Engineer: This site on a site-specific integrase from Pseudomonadota mixes greasy helical surfaces with charged side chains and loops. How does a 70-residue minibinder cover the first without burying the second unpaired?

The target sequence is: MSEKEPDPLTHEEFDLLITKGCLHPQDVAATTLAVYTGLRPGELCALAVEDIDLEAGKIEITRAITANGTFKRPKTGKPRTVLLMEPALEACRTLIAIVAKHTKRDIRVYQNRHEWRDESVTPLLSPCTQARKRVVNDWFVSTAWNTKWAGIQRRAGIRPRRPYQTRHTYACWCLTARGNLAFIAKQMGHKDFTMLVNVYARWMDDKSENEIHRIWSELKHHHLKSATNLAKYIKTTRDTTAKRNPENS

The starting binder is: MSKEEKKEKEIKKIRKDYRRQYRKIKRIFRKKMKKAKDPDEKDRIFEEFEDDIDILELLFIIKKALVRRR

Predicted complex (target, then binder):
């Protein structure tokens, strides 16, 4: 367990990973998918072809794989849908093509030590694909991914980071691009963003005047219409009231 | 003080708070694991710890991004 702070990749470091660090199209696609989806390493390694809807541009995250090869429910206990940006969508196309001849495997996905569901799915990331000419349906366990990730970083010439930093990178890049905080949190599997909103609100205290002006700028058009309509209504009602009993109900 | 100097001071404060919270979460985790006897309870405690750290790390990223964006 590390006390080191999050250390997201720069865009330049990511470019080095995919152009210099990766030796195989599967590695390029896996690295791209990790950064552009923010999946936890165990979730990334547990992806199946059947989880991906290319037409809708989304992935269903329903399981994770441990270092020991055990499948379990996602950390929050609930599946989530992750919407895909174009780099992630293209990475999915590449990975699906690489494993096109692979067959489904039966797996057991644990809710807890005593409850599970059985699934029949095709591994999306396969450690045997690069070295074998035959179909060998096997999963990257998280420790095997750690090893491959270390090699990718070393060849890219960047400072080493644990695989989890791709998830931090996703968050950093999306927030820097001014992405919606609630949306990003839900993509990452946080169903309750109250803590994140509270942090954001506290920091916006110094800029609250700027935010109220921004809100007014958006609403001003509608208010001017309403004020005009109200003025017309008051004029009409005043004329009518002068000729009739004020109480009309 | 320059705009960049003010940002760096704020980031240093955020980092200090992050480290303090990390140590607190780790201390609570160790205490709970020491008391746990059931493997299922140990699994739940470990998952709670990982989730707490994930949230803390995300909050740190958010805070830094907001400072740098200003």
């Amino acid at each position: 367990m590390s006390e080191k702070e999050p250390d997201p990749l720069t865009h330049e470091e990511f470019d080095l990973l995919i152009t210099k660090g990766c030796l195989h199209p599967q590695d390029v696609a896996a690295t791209t998918l990790a950064v552009y989806t923010g999946l936890r390493p165990g979730e990334l390694c547990a992806l199946a072809v059947e989880d991906i809807d290319l037409e809708a541009g989304k992935i269903e995250i329903t399981r994770a794989i441990t270092a020991n090869g055990t499948f379990k429910r996602p950390k929050t206990g609930k599946p989530r849908t992750v919407l895909l940006m174009e780099p992630a969508l293209e990475a999915c196309r590449t990975l699906i093509a690489i494993v096109a001849k692979h067959t489904k495997r039966d797996i057991r996905v644990y809710q807890n030590r005593h409850e599970w569901r059985d699934e029949s799915v095709t591994p999306l990331l396969s450690p045997c694909t690069q070295a074998r000419k035959r179909v060998v349906n096997d999963w990257f366990v998280s420790t095997a991914w750690n090893t491959k990730w270390a090699g990718i970083q070393r060849r890219a010439g960047i400072r080493p980071r644990r695989p989890y930093q791709t998830r931090h990178t996703y968050a950093c890049w999306c927030l820097t691009a001014r992405g919606n905080l609630a949306f990003i949190a839900k993509q990452m599997g946080h169903k309750d963003f109250t803590m994140l909103v509270n942090v954001y609100a506290r920091w916006m205290d110094d800029k609250s005047e700027n935010e109220i002006h921004r809100i007014w700028s958006e609403l001003k058009h509608h208010h001017l219409k309403s004020a005009t309509n109200l003025a017309k209504y008051i004029k009409t009602t005043r004329d009518t009231t002068a000729k009739r009993n004020p109480e009309n109900s | 003080m320059s705009k960049e100097e003010k940002k760096e001071k704020e980031i240093k404060k955020i980092r200090k708070d992050y480290r303090r919270q990390y140590r607190k979460i780790k201390r609570i985790f160790r205490k709970k694991m020491k008391k746990a006897k059931d493997p299922d309870e140990k699994d739940r405690i470990f998952e709670e710890f990982e989730d707490d750290i994930d949230i803390l790390e995300l909050l740190f990223i958010i805070k830094k991004a907001l400072v740098r964006r200003r």

Analyst: Mainly with its second helix, while the first lies near the target's N-terminus. All structures here are computed, and every binding outcome is judged from those models rather than measured.

Engineer: Take L58F, in the second helix. The binder's Leu58 rests against the target's Met188 and Leu196.

Analyst: This mutation is predicted to boost binding greatly, and it enters the working design. Phe58 keeps both partners and also reaches the target's Ala171, Leu181, Ile184, Ala185 and His190. The ring probably fills a hydrophobic pocket that leucine leaves partly empty.

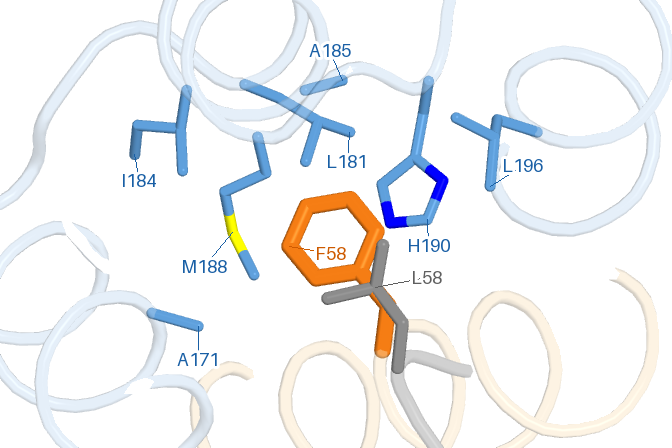
L58F among target residues including Leu181, Ile184, Met188 and Leu196, with the old side chain gray, the new one orange and the target's residues blue. These views use one predicted model apiece and draw its polar contacts as dashes; the text follows the consensus of the predictions, so the two can differ.

Engineer: What about E57D? Next door, Glu57 touches the target's Pro6 and hydrogen-bonds to its His168.

Analyst: Predicted binding holds steady, so Glu57 stays. Aspartate makes the same contacts, suggesting that a shorter arm still delivers the carboxylate.

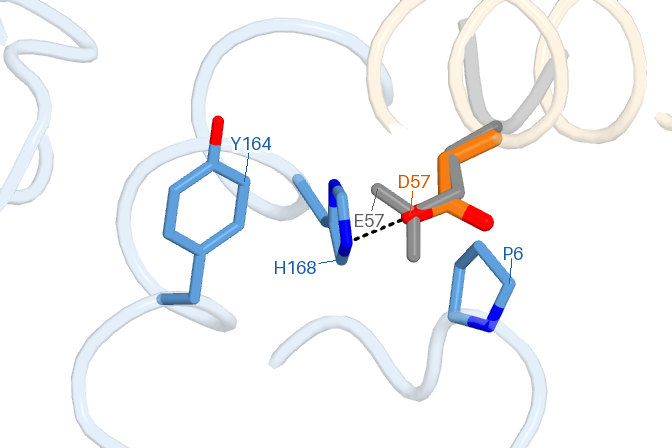
E57D beside the target's Pro6, Tyr164 and His168.

Engineer: And R19K with F58V? Arg19, in the first helix, forms a salt bridge with the target's Glu5, and Phe58 occupies the pocket.

Analyst: The pair is predicted to diminish binding sharply and is dropped. Lys19 finds no stable partner, and Val58 reaches only the target's Ala171. An emptied pocket would fit the first step, though the lost salt bridge may contribute.

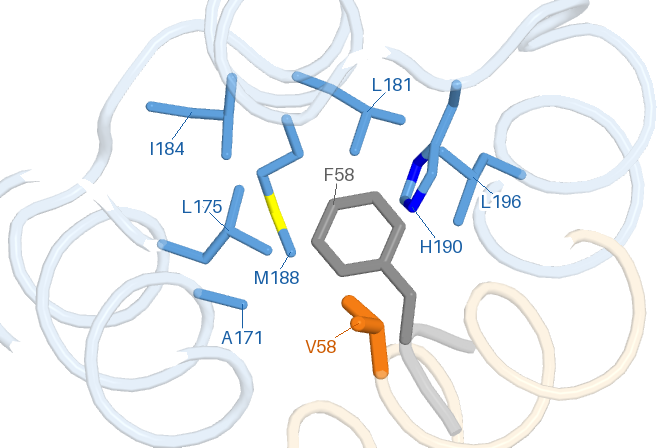
F58V with the target's Ala171, Leu181, Ile184, Met188 and Leu196.

Engineer: Suppose E57D comes with K13E. Glu57 has its His168 hydrogen bond, while the binder's Lys13 has no lasting target contact.

Analyst: Binding is predicted to stay about level, and neither is kept. Asp57 again preserves the bond. Glu13 is also out of contact, which probably explains why reversing that charge matters little.

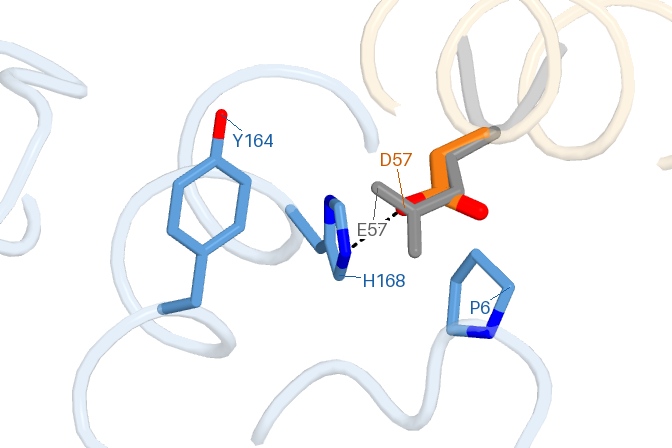
E57D near the target's Pro6, Tyr164 and His168.

Engineer: Now K13E with I61L. Lys13 is free of the target, and Ile61, in the second helix, sits against its Pro6, His168, Ala171 and Cys172.

Analyst: No real change is predicted, so the working design stands. Glu13 remains unpaired. Leu61 keeps Pro6 and His168 but loses the other partners, so this spot seems to accept a differently branched hydrophobe.

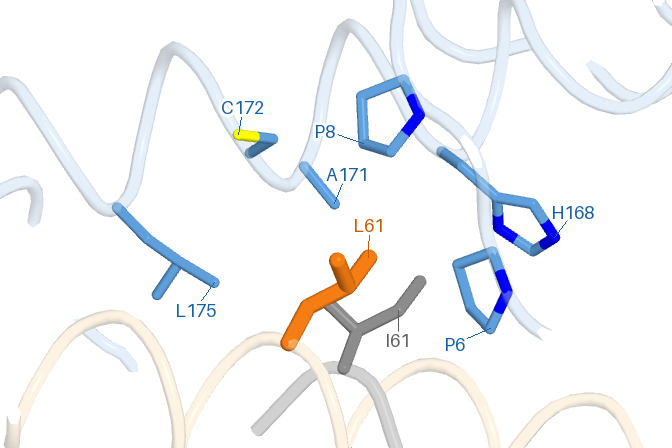
I61L with the target's Pro6, His168, Ala171 and Cys172.

Engineer: How do E47D and L66N fare? Both are in the second helix: Glu47 pairs with the target's Arg73, and Leu66 lies on its Tyr200 and Trp203.

Analyst: Together they are predicted to diminish binding, and are set aside. Asp47 loses the salt bridge, and Asn66 retains only Trp203. A shorter acid may not reach, and a polar amide is a poor cover for aromatic rings; either could be responsible.

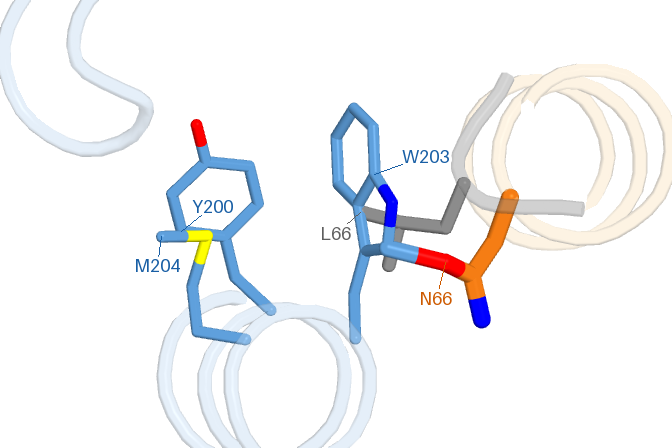
L66N beside the target's Tyr200, Trp203 and Met204.

Engineer: Consider E57I and F60M. Glu57 meets the target's Pro6 and His168, and nearby Phe60 lies over its Glu5 and Pro6.

Analyst: These are predicted to diminish binding by a wide margin, so both originals stay. Ile57 still touches its neighbors but cannot hydrogen-bond, and Met60 keeps only Pro6. Since aspartate is tolerated at 57, polarity may matter there, but the loss of the flat ring at 60 is an equally open explanation.

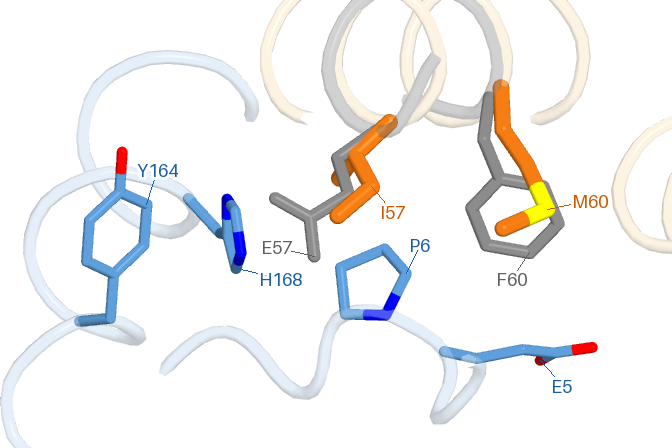
E57I and F60M with the target's Glu5, Pro6, Tyr164 and His168.

Engineer: What does I61L do alone, given Ile61's contacts with the target's Pro6, His168, Ala171 and Cys172?

Analyst: It leaves predicted binding essentially unchanged and is not adopted. Leucine again gives up Ala171 and Cys172, so those contacts appear dispensable even without K13E.

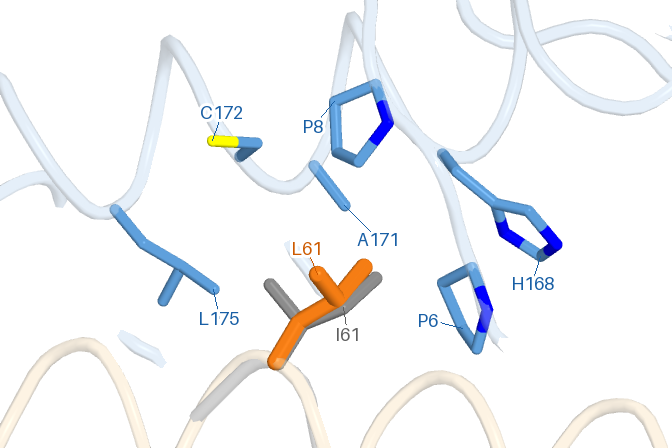
I61L near the target's Pro6, His168, Ala171 and Cys172.

Engineer: Take D40N with I62V. The binder's Asp40, early in the second helix, pairs with the target's Arg113 and hydrogen-bonds to His114. Ile62 touches the target's Leu175 and Leu181.

Analyst: The prediction is about even, and neither carries forward. Asn40 merely leans on Arg113. Val62 keeps Leu181, while the binder's Ala65 picks up Leu175. That cover, plus the binder's Asp43 as another partner for Arg113, may cushion the losses.

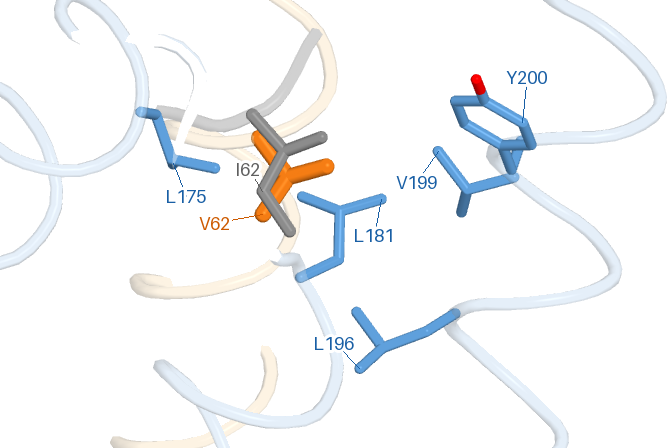
I62V with the target's Leu175, Leu181 and Val199.

Engineer: And R19N with D54Y? Arg19 pairs with the target's Glu5. Asp54, a turn before Phe58, forms salt bridges with the target's Arg40 and Arg167, hydrogen-bonds to Tyr164 and touches His190.

Analyst: This step is predicted to diminish binding severely and is discarded. The binder has no reliable placement, so new contacts cannot be read. A bulky, neutral tyrosine plausibly disrupts the charged cluster, but Arg19 changes too, as it does alongside F58V.

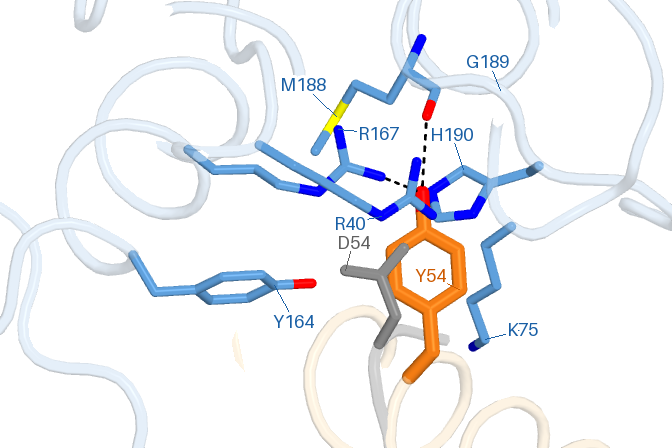
D54Y with the target's Arg40, Tyr164, Arg167 and His190.

Engineer: What about Y22R and D43S? Tyr22, in the first helix, touches the target's Ser2 and hydrogen-bonds to its backbone. Asp43 pairs with the target's Arg113.

Analyst: Binding is predicted to be much the same, so the working design is unchanged. Arg22 bonds to the backbone of the target's Lys4 instead, and Ser43 loses contact. The binder's Asp40 still meets Arg113, perhaps making one acid enough.

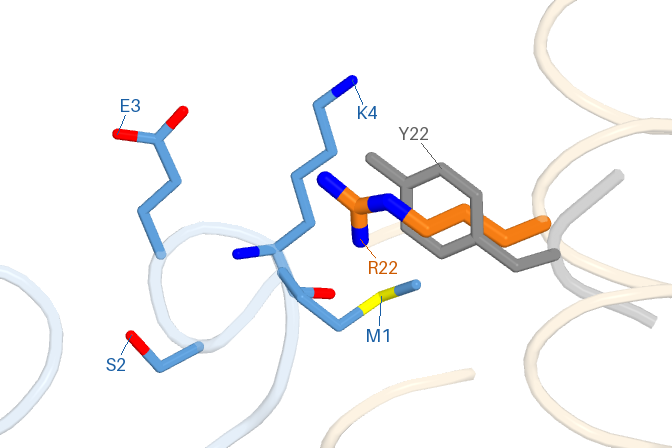
Y22R beside the target's Met1, Ser2, Glu3 and Lys4.

Engineer: Suppose Y22V accompanies V67P. Tyr22 holds the target's Ser2, and Val67, late in the second helix, touches its Trp203.

Analyst: That combination is predicted to diminish binding and is left behind. Val22 loses contact, and Pro67 trades Trp203 for a backbone hydrogen bond to the target's Lys207. Proline may distort the helix, and Tyr22's contacts also vanish harmlessly with K13E and I61L, but neither mutation is isolated.

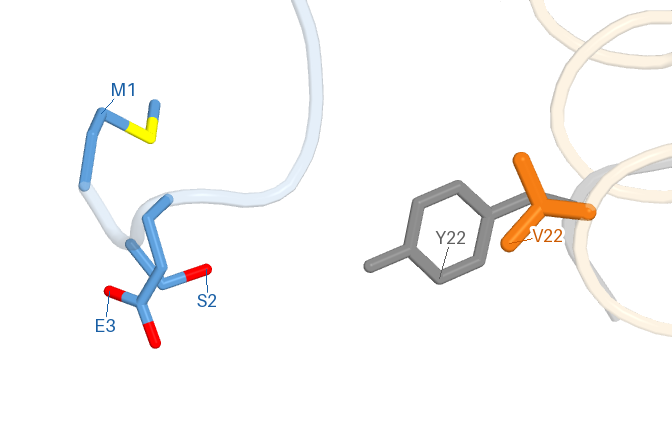
Y22V near the target's Met1, Ser2 and Glu3.

Engineer: Now K26R with D43G. Lys26, in the first helix, grazes the target's Met1, and Asp43 has its Arg113 salt bridge.

Analyst: The pair is predicted to diminish binding, so it is not kept. Arg26 only brushes the target's Met1 and Glu3. Gly43 makes no contact, and the binder's Pro39 slips off Arg113. Serine also loses the salt bridge without evident cost, so glycine loosening the helix is a likelier reason, though Arg26 cannot be excluded.

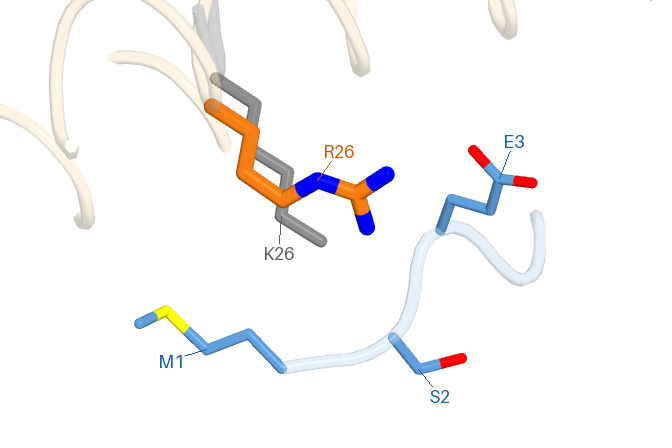
K26R beside the target's Met1, Ser2 and Glu3.

Engineer: How about Y18F and K63E? Tyr18, in the first helix, covers the target's Glu5 and Pro6. Lys63, in the second, skims its Val199 and Trp203.

Analyst: Predicted binding hardly moves, and both are passed over. Phe18 keeps the same packing, suggesting the hydroxyl is optional. Glu63 gains a salt bridge with the target's Arg202, but such pairs can add little when water competes for them.

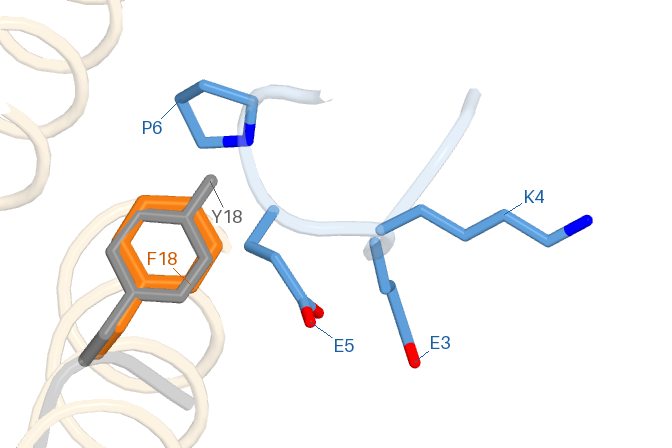
Y18F with the target's Glu3, Lys4, Glu5 and Pro6.

Engineer: And Y18R with E50Y? Tyr18 lies on the target's Glu5 and Pro6, and Glu50, in the second helix, pairs with its Lys75.

Analyst: They are predicted to diminish binding and are dropped. Arg18 bonds to the backbone of the target's Glu3 and Lys4 but leaves Pro6. Tyr50 touches Lys75 without balancing its charge, and the binder's Glu57 loses its His168 bond. Any of these losses might outweigh the new bonds.

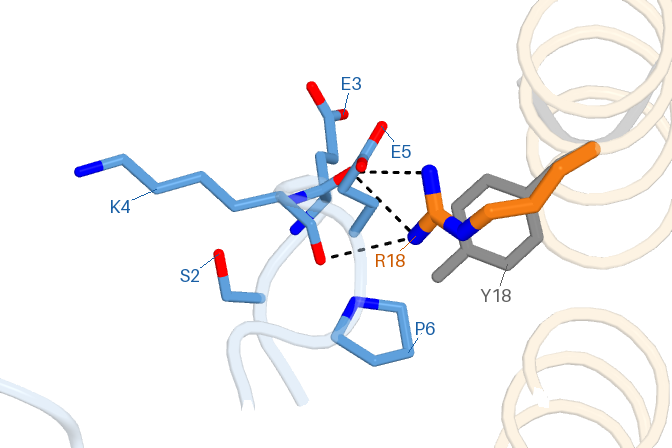
Y18R beside the target's Glu3, Lys4, Glu5 and Pro6.

Engineer: Take I62A with R69L. Ile62 touches the target's Leu175 and Leu181. Arg69, at the second helix's end, lies against the target's Arg178, positive beside positive.

Analyst: This step is predicted to boost binding, and both mutations join the working design. Leu69 packs against the target's Thr176 and Arg178, with a backbone hydrogen bond to the latter. Ala62 makes only glancing contacts, while the binder's Phe58 and Ala65 now reach Leu175. Relief of repulsion and a closer fit are both plausible, so the credit stays with the pair.

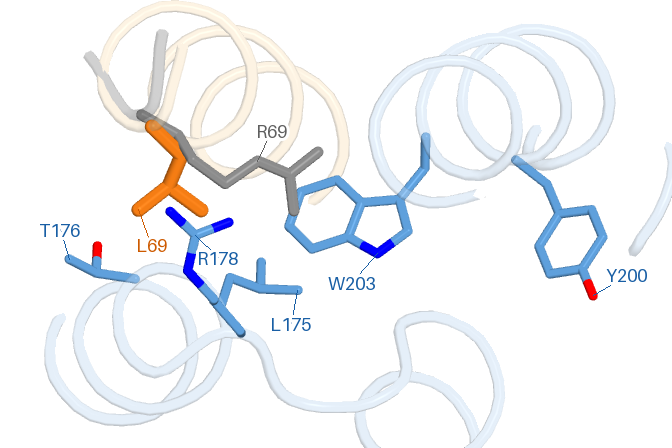
R69L with the target's Leu175, Thr176 and Arg178.

Engineer: What about I61V? Ile61 still meets the target's Pro6, His168, Ala171 and Cys172.

Analyst: Binding is predicted to remain about the same, so isoleucine stays. Valine keeps those partners, although the binder's Phe58 and Leu59 shed some packing. As with leucine, exact shape seems to matter little here.

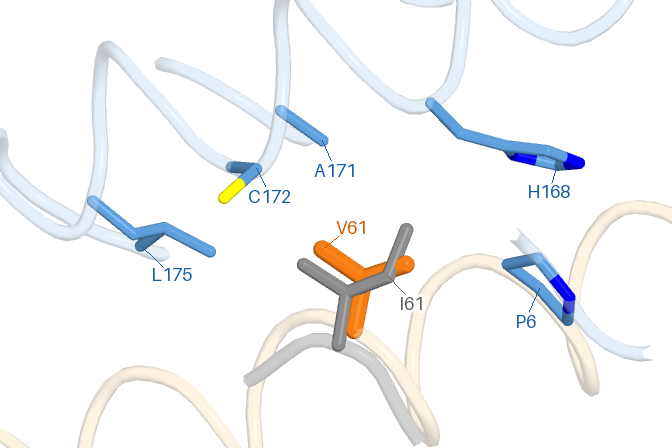
I61V with the target's Pro6, His168, Ala171 and Cys172.

Engineer: Which design comes out best overall?

Analyst: The one carrying L58F, I62A and R69L. Its modelled interface is confident, and together the mutations are predicted to boost binding greatly over the start.

Its sequence is: MSKEEKKEKEIKKIRKDYRRQYRKIKRIFRKKMKKAKDPDEKDRIFEEFEDDIDILEFLFIAKKALVRLR

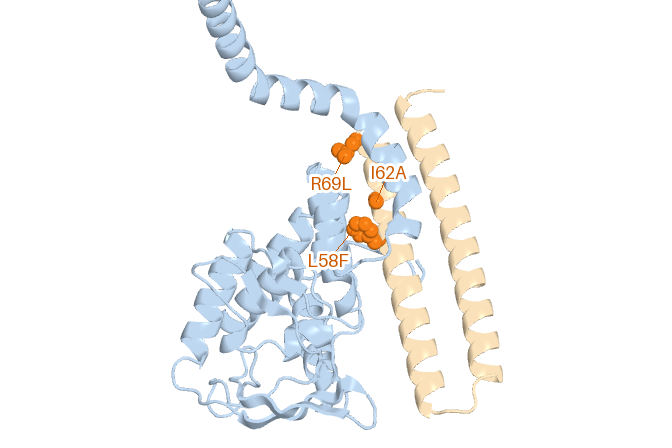
The whole final complex, with the target pale blue, the binder pale orange and the side chains that differ from the start as orange spheres.

Engineer: So what does this target want from a binder?

Analyst: Most clearly, the predictions favor a large hydrophobic ring at binder position 58, filling the pocket around the target's Leu181, Ile184, Met188 and Leu196. Beside it, Leu59 covers the target's Met195 and Val199, and position 61 accepts isoleucine, leucine or valine. Alanine at 62 is favored together with leucine at 69, which removes a positive charge from beside the target's Arg178.

The remaining preferences rest largely on paired mutations and are less certain. They favor acids at binder positions 50, 54 and 57, facing the target's Lys75, its Arg40 and Arg167, and its His168 respectively. They also favor rings at 18 and 60 over the target's Pro6, Arg19 opposite its Glu5, and a hydrophobe at 66 on its Trp203. They argue against shrinking 58, putting neutral bulk at 54, or placing glycine or proline in the second helix.